The target is Caspase-1 from Nototheniidae.

Target sequence: MGNVPENVPAEDEIPAEDRVPAEDRVPGGDRMPADQRLSGSVRTQFIDRVSQAVLDQLLDKLLEREAITYSEMTSARVKPQFEKAREVVDTVQRKGAAACRVLIDALREIDPYLYRELDLS

Starting nanobody sequence: EVQLVESGGGLVQPGGSLRLSCAASGRISRTSPGGWYRQAPGKGRELVAGIENKEEEIGYADSVKGRFTISRDNAKNTLYLQMNSLRPEDTAVYYCAFLVRRREGGLRRNRFYWGQGTLVTVSS

Backbone model:
């Protein structure tokens, strides 16, 4: 069994940069969590406006940062543009605020125009 | 470093079959996910099939379901794609990829490794 990788950590480990940053926690805890920032009209506009090329890059970033699993990426990646967009946003929302933060940060890097149009700052 | 070498592409008539292989060298976990992608001329690279950890965690593009089967042989560090009932629209360069977890700057990150591609042509 010399090829068994004992160094593969559990899927539930979260790198420090995936935690909600301190600037998202104002005194009294009023800052809206990242998952709430992706709901409502922002969710609708994301689905309507994001391109297929950007979605594929977002999936790569979400995988790189371990915000989603390979199976979750595969499920979304094989879908047509609008179904893919819906699945991307709904997957990170189901996984919680940390995963949503990774998506928002990745969108800022990959499509800063859409990021700005969605007012995700 | 991880290197991937695809083989098994070629020219085949519609309705035919091919089996692609992707031999991985270097340090790859038996749990590293892998997949097959394809790129037709003038189009983007699309996911054809992916496999994570176990064969029970397999996903296929709708256009290949029931015709293509992904599998892996962990003893040989090899990923396979069995392609049956081939159609002209399956013509593409097929690439394999593995997602490998690495330590980078004290953090663990995933990184894609890609093969060089193997051409599949389905034509009369």
């Amino acid at each position: 069994m010399g090829n068994v990788p004992e160094n593969v950590p559990a899927e539930d480990e979260i790198p420090a940069e995936d935690r909600v940053p301190a600037e998202d926690r104002v005194p009294g805890g009023d800052r809206m969590p990242a998952d709430q920032r992706l709901s409502g009209s922002v969710r609708t506009q994301f689905i309507d406006r994001v391109s297929q090329a950007v979605l594929d890059q977002l999936l790569d970033k979400l995988l790189e940062r371990e915000a989603i699993t390979y199976s979750e990426m595969t499920s979304a990646r094989v879908k047509p543009q609008f179904e893919k967009a819906r699945e991307v946003v709904d997957t990170v929302q189901r996984k919680g605020a940390a995963a949503c933060r990774v998506l928002i940060d990745a969108l800022r890097e990959i499509d800063p125009y859409l990021y700005r149009e969605l007012d995700l700052s | 470093e991880v290197q991937l070498v695809e083989s098994g592409g070629g020219l085949v008539q519609p309705g035919g079959s091919l089996r692609l292989s992707c031999a991985a060298s270097g340090r790859i976990s038996r749990t590293s996910p892998g997949g097959w992608y394809r790129q037709a001329p003038g189009k983007g690279r699309e996911l054809v099939a992916g496999i994570e950890n176990k064969e029970e965690e397999i996903g296929y593009a709708d256009s290949v379901k029931g015709r293509f089967t992904i599998s892996r042989d962990n003893a040989k560090n090899t990923l396979y794609l069995q392609m049956n009932s081939l159609r002209p629209e399956d013509t593409a360069v097929y690439y394999c990829a593995f997602l490998v977890r690495r330590r980078e700057g004290g953090l663990r990150r995933n990184r894609f490794y890609w093969g060089q591609g193997t051409l599949v042509t389905v034509s009369s």

Every structure here is predicted, and every outcome is computed from those structures rather than measured.

What happens if the binder takes Pro33 to Gly in CDR1 and Arg108 to Tyr in CDR3, numbering sequentially along each chain? Pro33 rests against the target's Tyr70, while Arg108 only grazes its Glu66.

Result: The design scores above the start, and both replacements are carried forward. Gly33 and Tyr108 make only faint contact, but the binder shifts. Its Tyr37, Arg109 and Asn110 gain packing against the target's Arg77, Glu64 and Leu63 respectively, while its Glu52 loses hydrogen bonds to target Ser71. The new seating may explain the gain, though neither replacement can be credited alone.

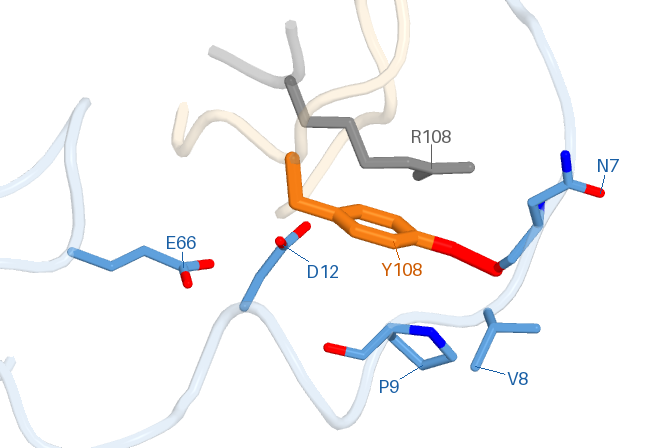
Arg108 to Tyr near target Val8, Pro9 and Glu66, with the old side chain gray, the new one orange and target residues blue. In every panel, a dashed line is a polar contact in that particular model; a bond that most other predictions lack is treated as absent in the text.

How does Glu52 to Asp fare? This CDR2 glutamate lies against the target's Tyr70 and Ser71, and aspartate offers the same charge with one carbon less.

Result: It brings a large predicted loss. The binder moves, leaving Asp52 against the target's Pro33 and near the like charge of its Asp35. The shorter side chain may be unable to hold the original contact in this setting.

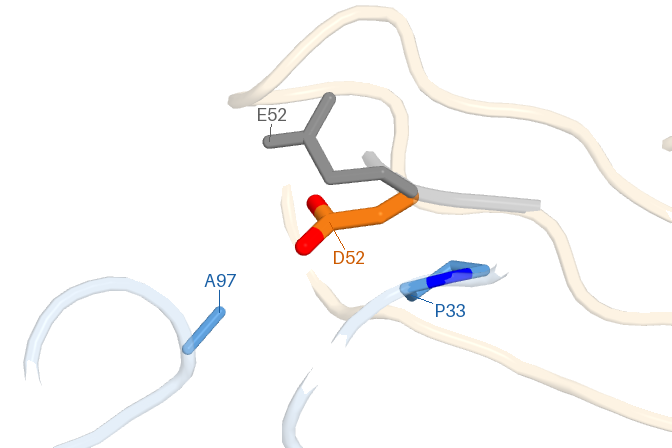
Glu52 to Asp with target Pro33 and Ala97, the old binder overlaid on the new pose.

What about Gly34 to Ser with Arg101 to Tyr? In CDR1, the Gly34 backbone hydrogen-bonds to target Tyr70. In CDR3, Arg101 lies against target Pro9 and Glu66, forming a salt bridge with the latter.

Result: The pair scores far below the best design so far, and the binder cannot be placed reliably. Tyrosine cannot make the salt bridge, which is a plausible cause, but this design does not separate the two replacements.

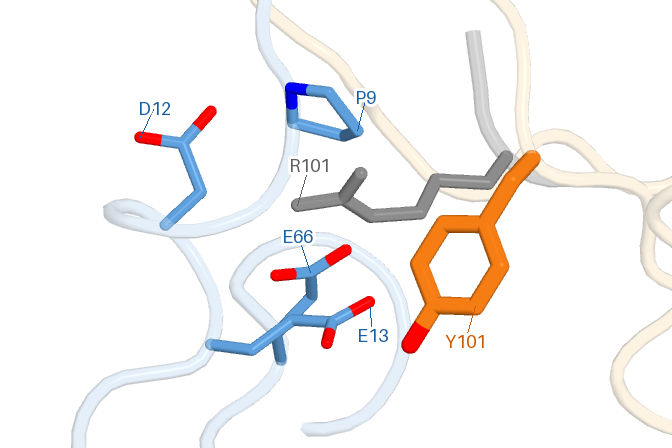
Arg101 to Tyr on the earlier pose, near target Pro9 and Glu66.

Suppose we make Arg103 to Pro, at a CDR3 position that just brushes the target's Glu6. What would you expect?

Result: The predicted loss is large. Pro103 has no lasting contact, and as the binder shifts, its Tyr37 and Arg109 lose their packing against target Arg77 and Glu64. The faint original contact does not explain this; proline may restrict the backbone and reshape the loop.

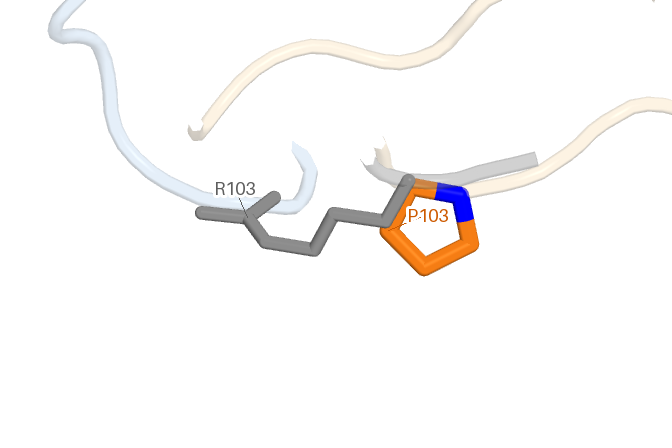
Arg103 to Pro, the old binder overlaid on the new pose, with no target residue close enough to draw.

What follows from Gly34 to Ala with Asn110 to Asp? Gly34 makes the backbone bond to target Tyr70. Asn110, in CDR3, nestles against target Leu63 and Glu64 and hydrogen-bonds to the backbone of each.

Result: This design falls far below the best so far, with no dependable binding arrangement. Aspartate lacks asparagine's side-chain hydrogen-bond donor and would bring negative charge to an acidic patch, although the alanine could also contribute.

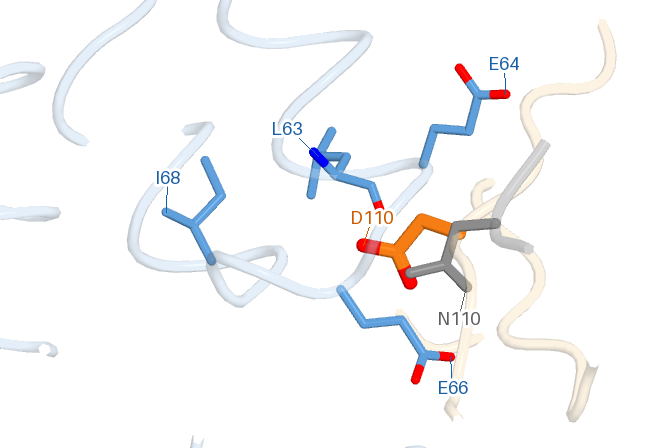
Asn110 to Asp on the earlier pose, beside target Leu63, Glu64 and Glu66.

Where does Arg111 to Tyr take us? This CDR3 arginine forms a salt bridge with the target's Glu64.

Result: A large predicted loss follows, and the binder's position becomes uncertain. The replacement stands alone, so the likeliest reading is that a neutral ring cannot stand in for the charge pairing with Glu64.

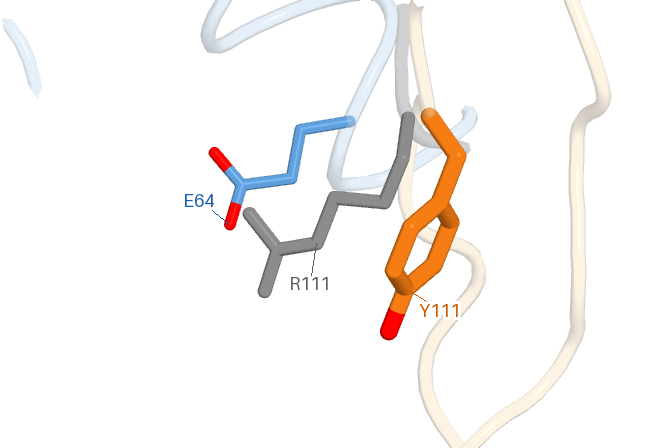
Arg111 to Tyr on the earlier pose, beside target Glu64.

What if Glu52 to Asp and Glu55 to Asp in CDR2 come with Leu99 to Val in CDR3? Glu52 lies against target Tyr70 and Ser71, Glu55 has no consistent partner, and Leu99 contacts target Leu63 and Tyr70.

Result: The design scores above the best so far, and all three replacements are kept. In a shifted pose, Asp52 retains both contacts and adds a hydrogen bond to the Ser71 backbone, Asp55 grazes Ser71, and Val99 keeps leucine's partners. Binder Glu57 loses its hydrogen bond to Ser71, and binder Phe112 its packing against target Asp60. Asp52 alone brings a large loss, so its effect depends on its company; perhaps several shorter side chains settle together where one cannot.

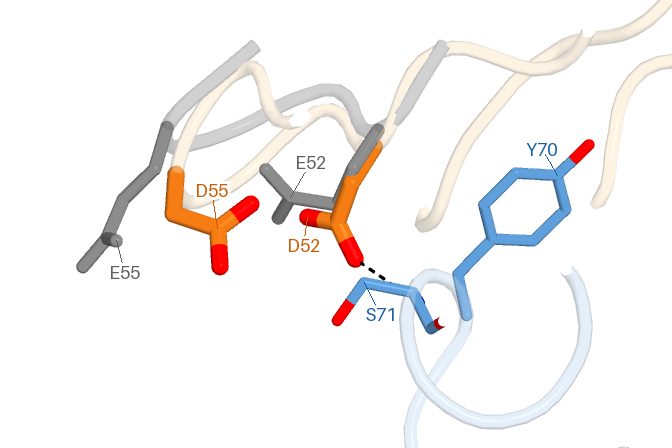
Glu52 to Asp and Glu55 to Asp beside target Tyr70 and Ser71.

How do Ser32 to Val in CDR1 and Gly59 to Thr in CDR2 compare? Ser32 lightly touches target Tyr70, and Gly59 has no regular contact.

Result: Together they score far below the best design so far. The binder adopts a different pose, with Val32 making no sustained contact and Thr59 grazing target Pro27. The old contacts offer little explanation, though these branched side chains might disturb the binder's local shape.

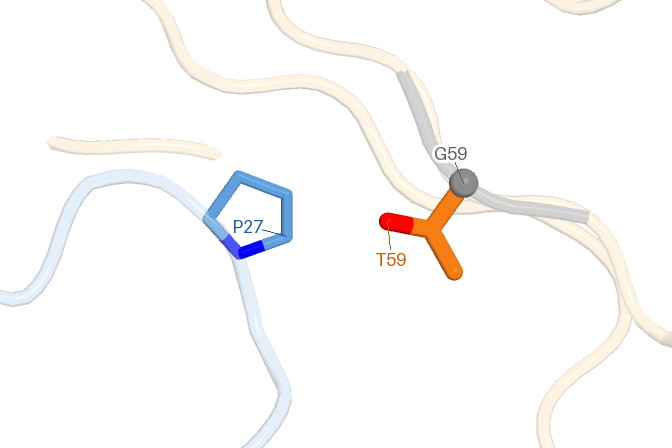
Gly59 to Thr near target Pro27, the old binder overlaid on the new pose.

What does Gly34 to Ser do on its own? The glycine still hydrogen-bonds to target Tyr70 through its backbone.

Result: It gives a predicted gain and joins the best design so far. Ser34 makes the same backbone bond, so the contacts do not explain the improvement; serine may steady CDR1. This points to Tyr101 as the trouble in the earlier pairing, although the surrounding design has since changed.

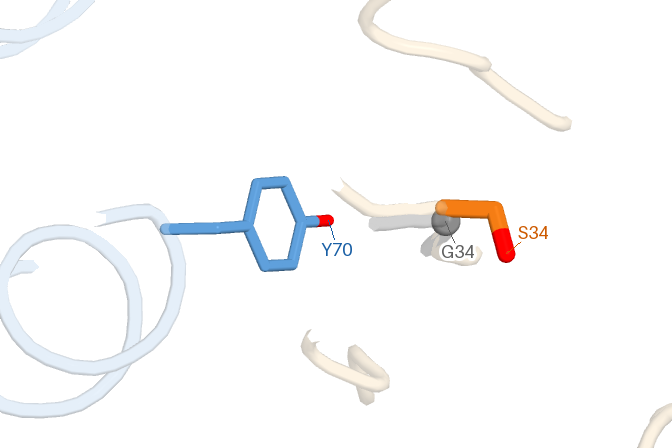
Gly34 to Ser beside target Tyr70.

What would you predict for Phe112 to Met? This CDR3 ring lies against Asp60 and Leu63 on a target helix.

Result: The design scores about level with the best so far, and Phe112 stays. The pose shifts, and Met112 only skims Leu63. A flexible hydrophobic side chain seems adequate here despite the lighter contact.

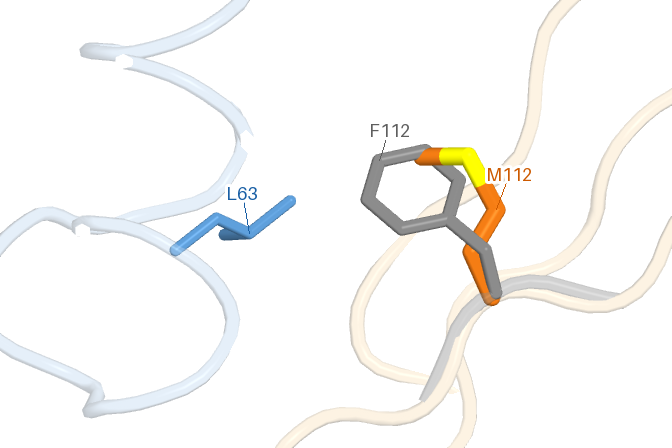
Phe112 to Met near target Leu63, the old binder overlaid on the new pose.

And Gly33 to Asp? The CDR1 glycine has only glancing contact with the target's Tyr70.

Result: The predicted loss is large, and no clear pose emerges. There may be little room for a side chain beside Tyr70, or the loop may need glycine's backbone freedom.

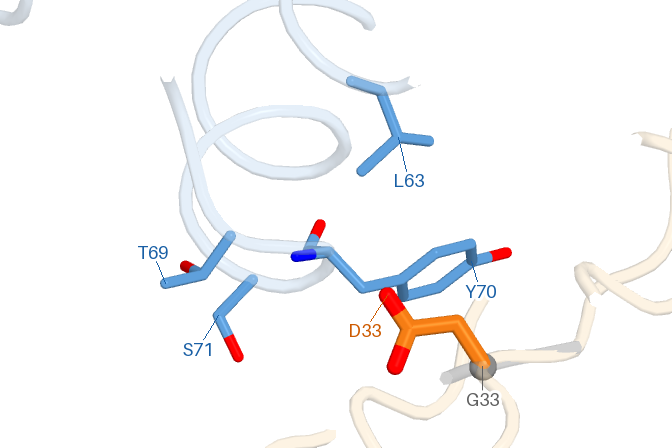
Gly33 to Asp on the earlier pose, near target Leu63, Thr69, Tyr70 and Ser71.

What comes of Gly35 to Lys with Arg109 to Leu? Gly35, in CDR1, brushes target Tyr70. Arg109, in CDR3, lies against target Arg65, bringing two positive charges close.

Result: The design scores far below the best so far and has no reliable placement. Any relief from charge repulsion appears to be outweighed, perhaps by lysine crowding the space near Tyr70, but either replacement could be responsible.

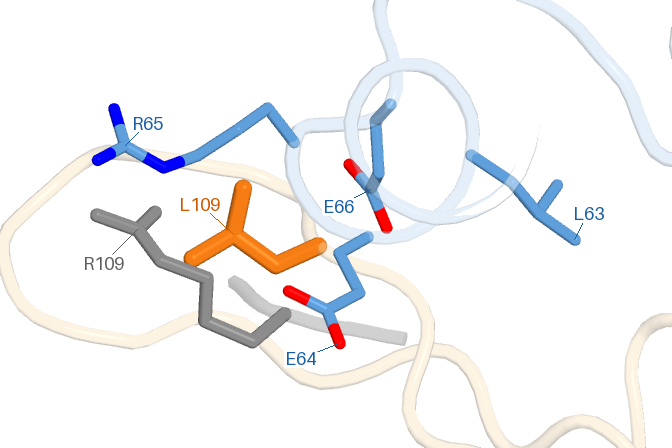
Arg109 to Leu on the earlier pose, near target Glu64, Arg65 and Glu66.

How does Asn110 to Ser turn out? The binder's asparagine fits against target Leu63 and Glu64 and bonds to their backbones; serine is also polar, but shorter.

Result: This single replacement causes a large predicted loss and leaves the pose unresolved. Serine probably cannot match the amide's reach and packing, which fits the earlier loss in the design containing Asp110.

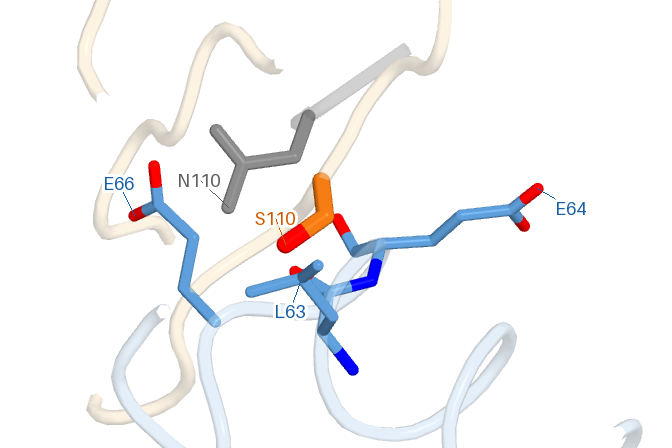
Asn110 to Ser on the earlier pose, beside target Leu63, Glu64 and Glu66.

What if Gly33 to Lys accompanies Phe112 to Met? Gly33 grazes target Tyr70, and Phe112 rests on target Asp60 and Leu63.

Result: The pair lands far below the best design so far, with no trustworthy pose. Since Met112 alone changes little, Lys33 is the likely cause. Both charges now fare poorly at position 33, suggesting a problem of space or backbone shape.

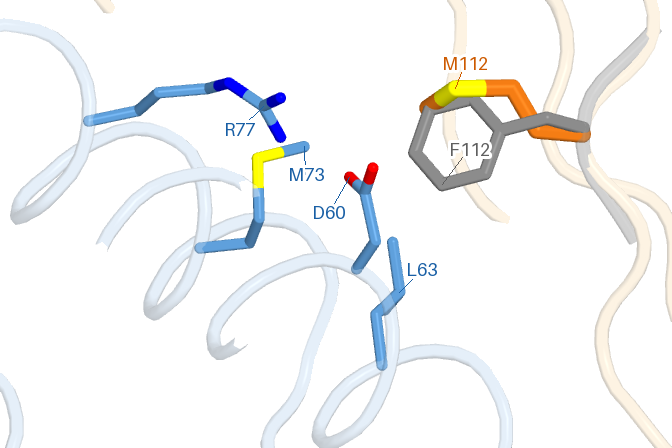
Phe112 to Met on the earlier pose, among target Asp60, Leu63, Met73 and Arg77.

Take Gly33 to Ser, Ser34 to Asn and Arg109 to Glu together. Gly33 brushes target Tyr70, Ser34 bonds to it through the backbone, and Arg109 sits against target Arg65. Which way does the design move?

Result: It scores below the best so far. The binder sits differently, with Ser33 and Asn34 by the target's Pro33 and Gln36, and Ser33 hydrogen-bonding to target Asp35 and Gln36. Glu109 grazes target Arg94 and forms no salt bridge with Arg65. These contacts apparently do not make up for the original ones.

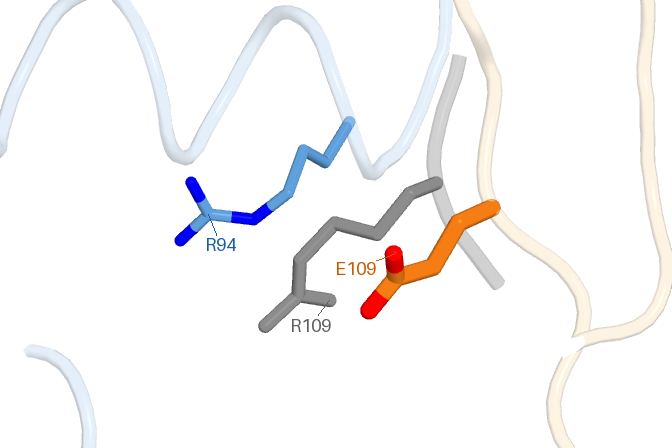
Arg109 to Glu near target Arg94, the old binder overlaid on the new pose.

What of Gly33 to Trp, Glu57 to Ser and Arg101 to Thr, one in each CDR? Gly33 and Glu57 lightly touch target Tyr70 and Ser71 respectively, while Arg101 forms its salt bridge with target Glu66.

Result: There is a large predicted loss and no well-defined pose. Bulk beside Tyr70 and removal of the salt bridge are both plausible causes, and their shares cannot be separated.

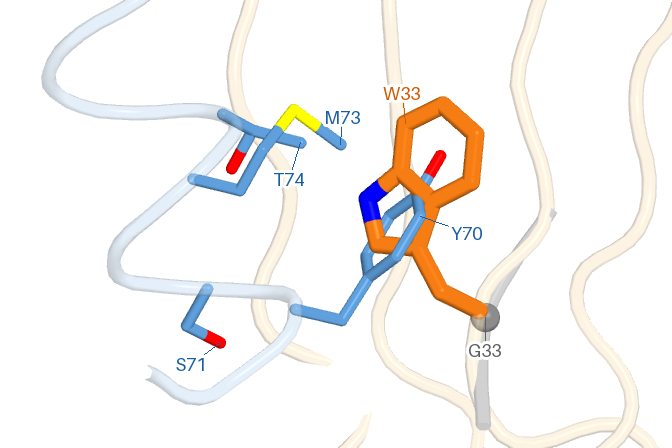
Gly33 to Trp on the earlier pose, near target Tyr70, Ser71, Met73 and Thr74.

How does the binder respond to Phe112 to Glu, where the ring contacts the target's Asp60 and Leu63?

Result: It scores far below the best design so far and cannot be positioned with confidence. Glutamate would put negative charge beside acidic Asp60 and nonpolar Leu63. Given that methionine is tolerated, hydrophobic character probably matters more here than the ring itself.

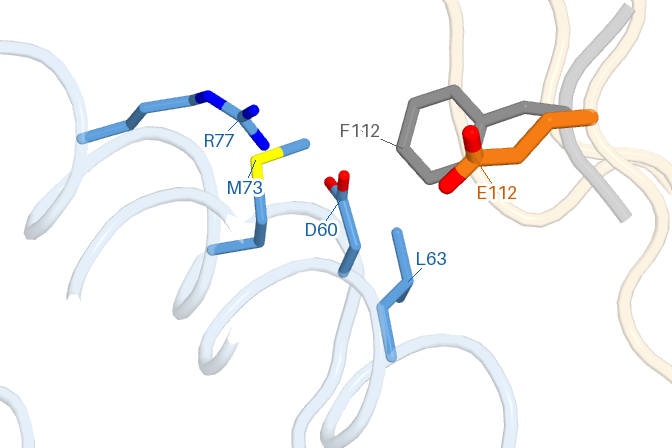
Phe112 to Glu on the earlier pose, among target Asp60, Leu63, Met73 and Arg77.

What happens with Ile51 to Leu and Arg101 to Leu? Ile51, in CDR2, just reaches target Tyr70, and Arg101 pairs with target Glu66.

Result: The outcome is a large predicted loss. Leu51 still grazes Tyr70, but Leu101 meets target Ile14 as the binder shifts. Binder Ile58 gains contact with target Tyr70 and Thr74, while binder Tyr37 loses its packing against Arg77, and Asp52 loses its Tyr70 packing and its bond to the Ser71 backbone. The missing salt bridge is the likelier cause, though Arg101 is never replaced alone.

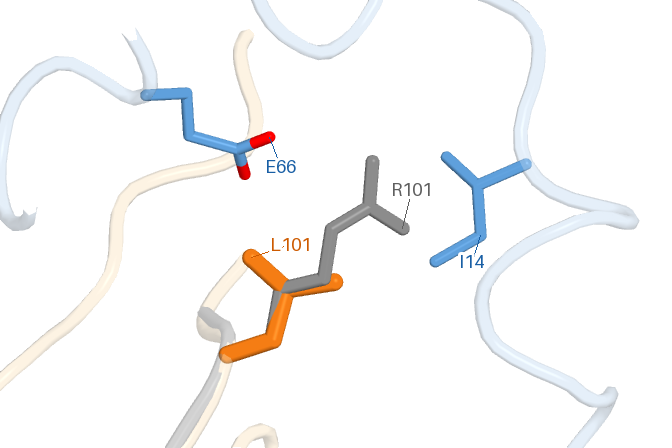
Arg101 to Leu with target Ile14 and Glu66, the old binder overlaid on the new pose.

The best design overall is the one produced by adding Gly34 to Ser on its own. It also carries Pro33 to Gly, Glu52 to Asp, Glu55 to Asp, Leu99 to Val and Arg108 to Tyr. It scores far above the start, and its interface is predicted with confidence.

Final sequence: EVQLVESGGGLVQPGGSLRLSCAASGRISRTSGSGWYRQAPGKGRELVAGIDNKDEEIGYADSVKGRFTISRDNAKNTLYLQMNSLRPEDTAVYYCAFVVRRREGGLYRNRFYWGQGTLVTVSS

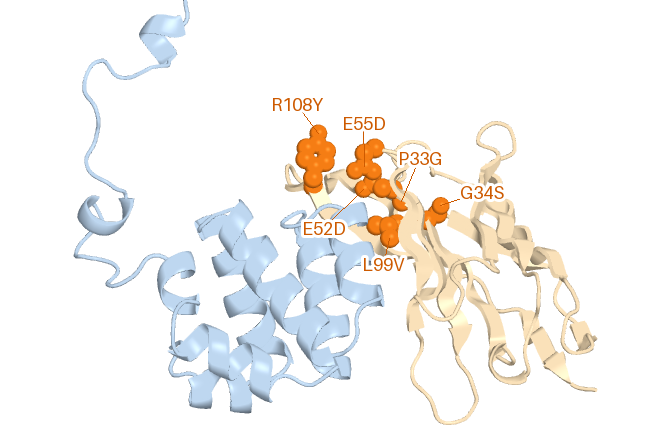
The whole final complex, with the target pale blue, the binder pale orange and side chains that differ from the start as orange spheres.

So what does this target want from a binder? Around its Tyr70 and Ser71, the predictions favor compact residues: Gly33, Ser34 with its backbone hydrogen bond, and the combination of Asp52, Asp55 and Val99. In the final model both aspartates hydrogen-bond to Ser71, and the valine covers target Leu63 and Tyr70. The framework's Tyr37 and Leu47, never varied, lie against the target helix bearing Thr74, Arg77 and Val78.

Along the target's acidic stretch from Asp60 to Glu66, the predictions favor asparagine at binder position 110 to engage the backbone, arginine at 111 and probably at 101, and a hydrophobic side chain such as phenylalanine or methionine at 112. They argue against charge or bulk at 33, proline at 103, serine at 110 and glutamate at 112. They also favor judging replacements in context, since the same aspartate at 52 appears in both a large predicted loss and a predicted gain.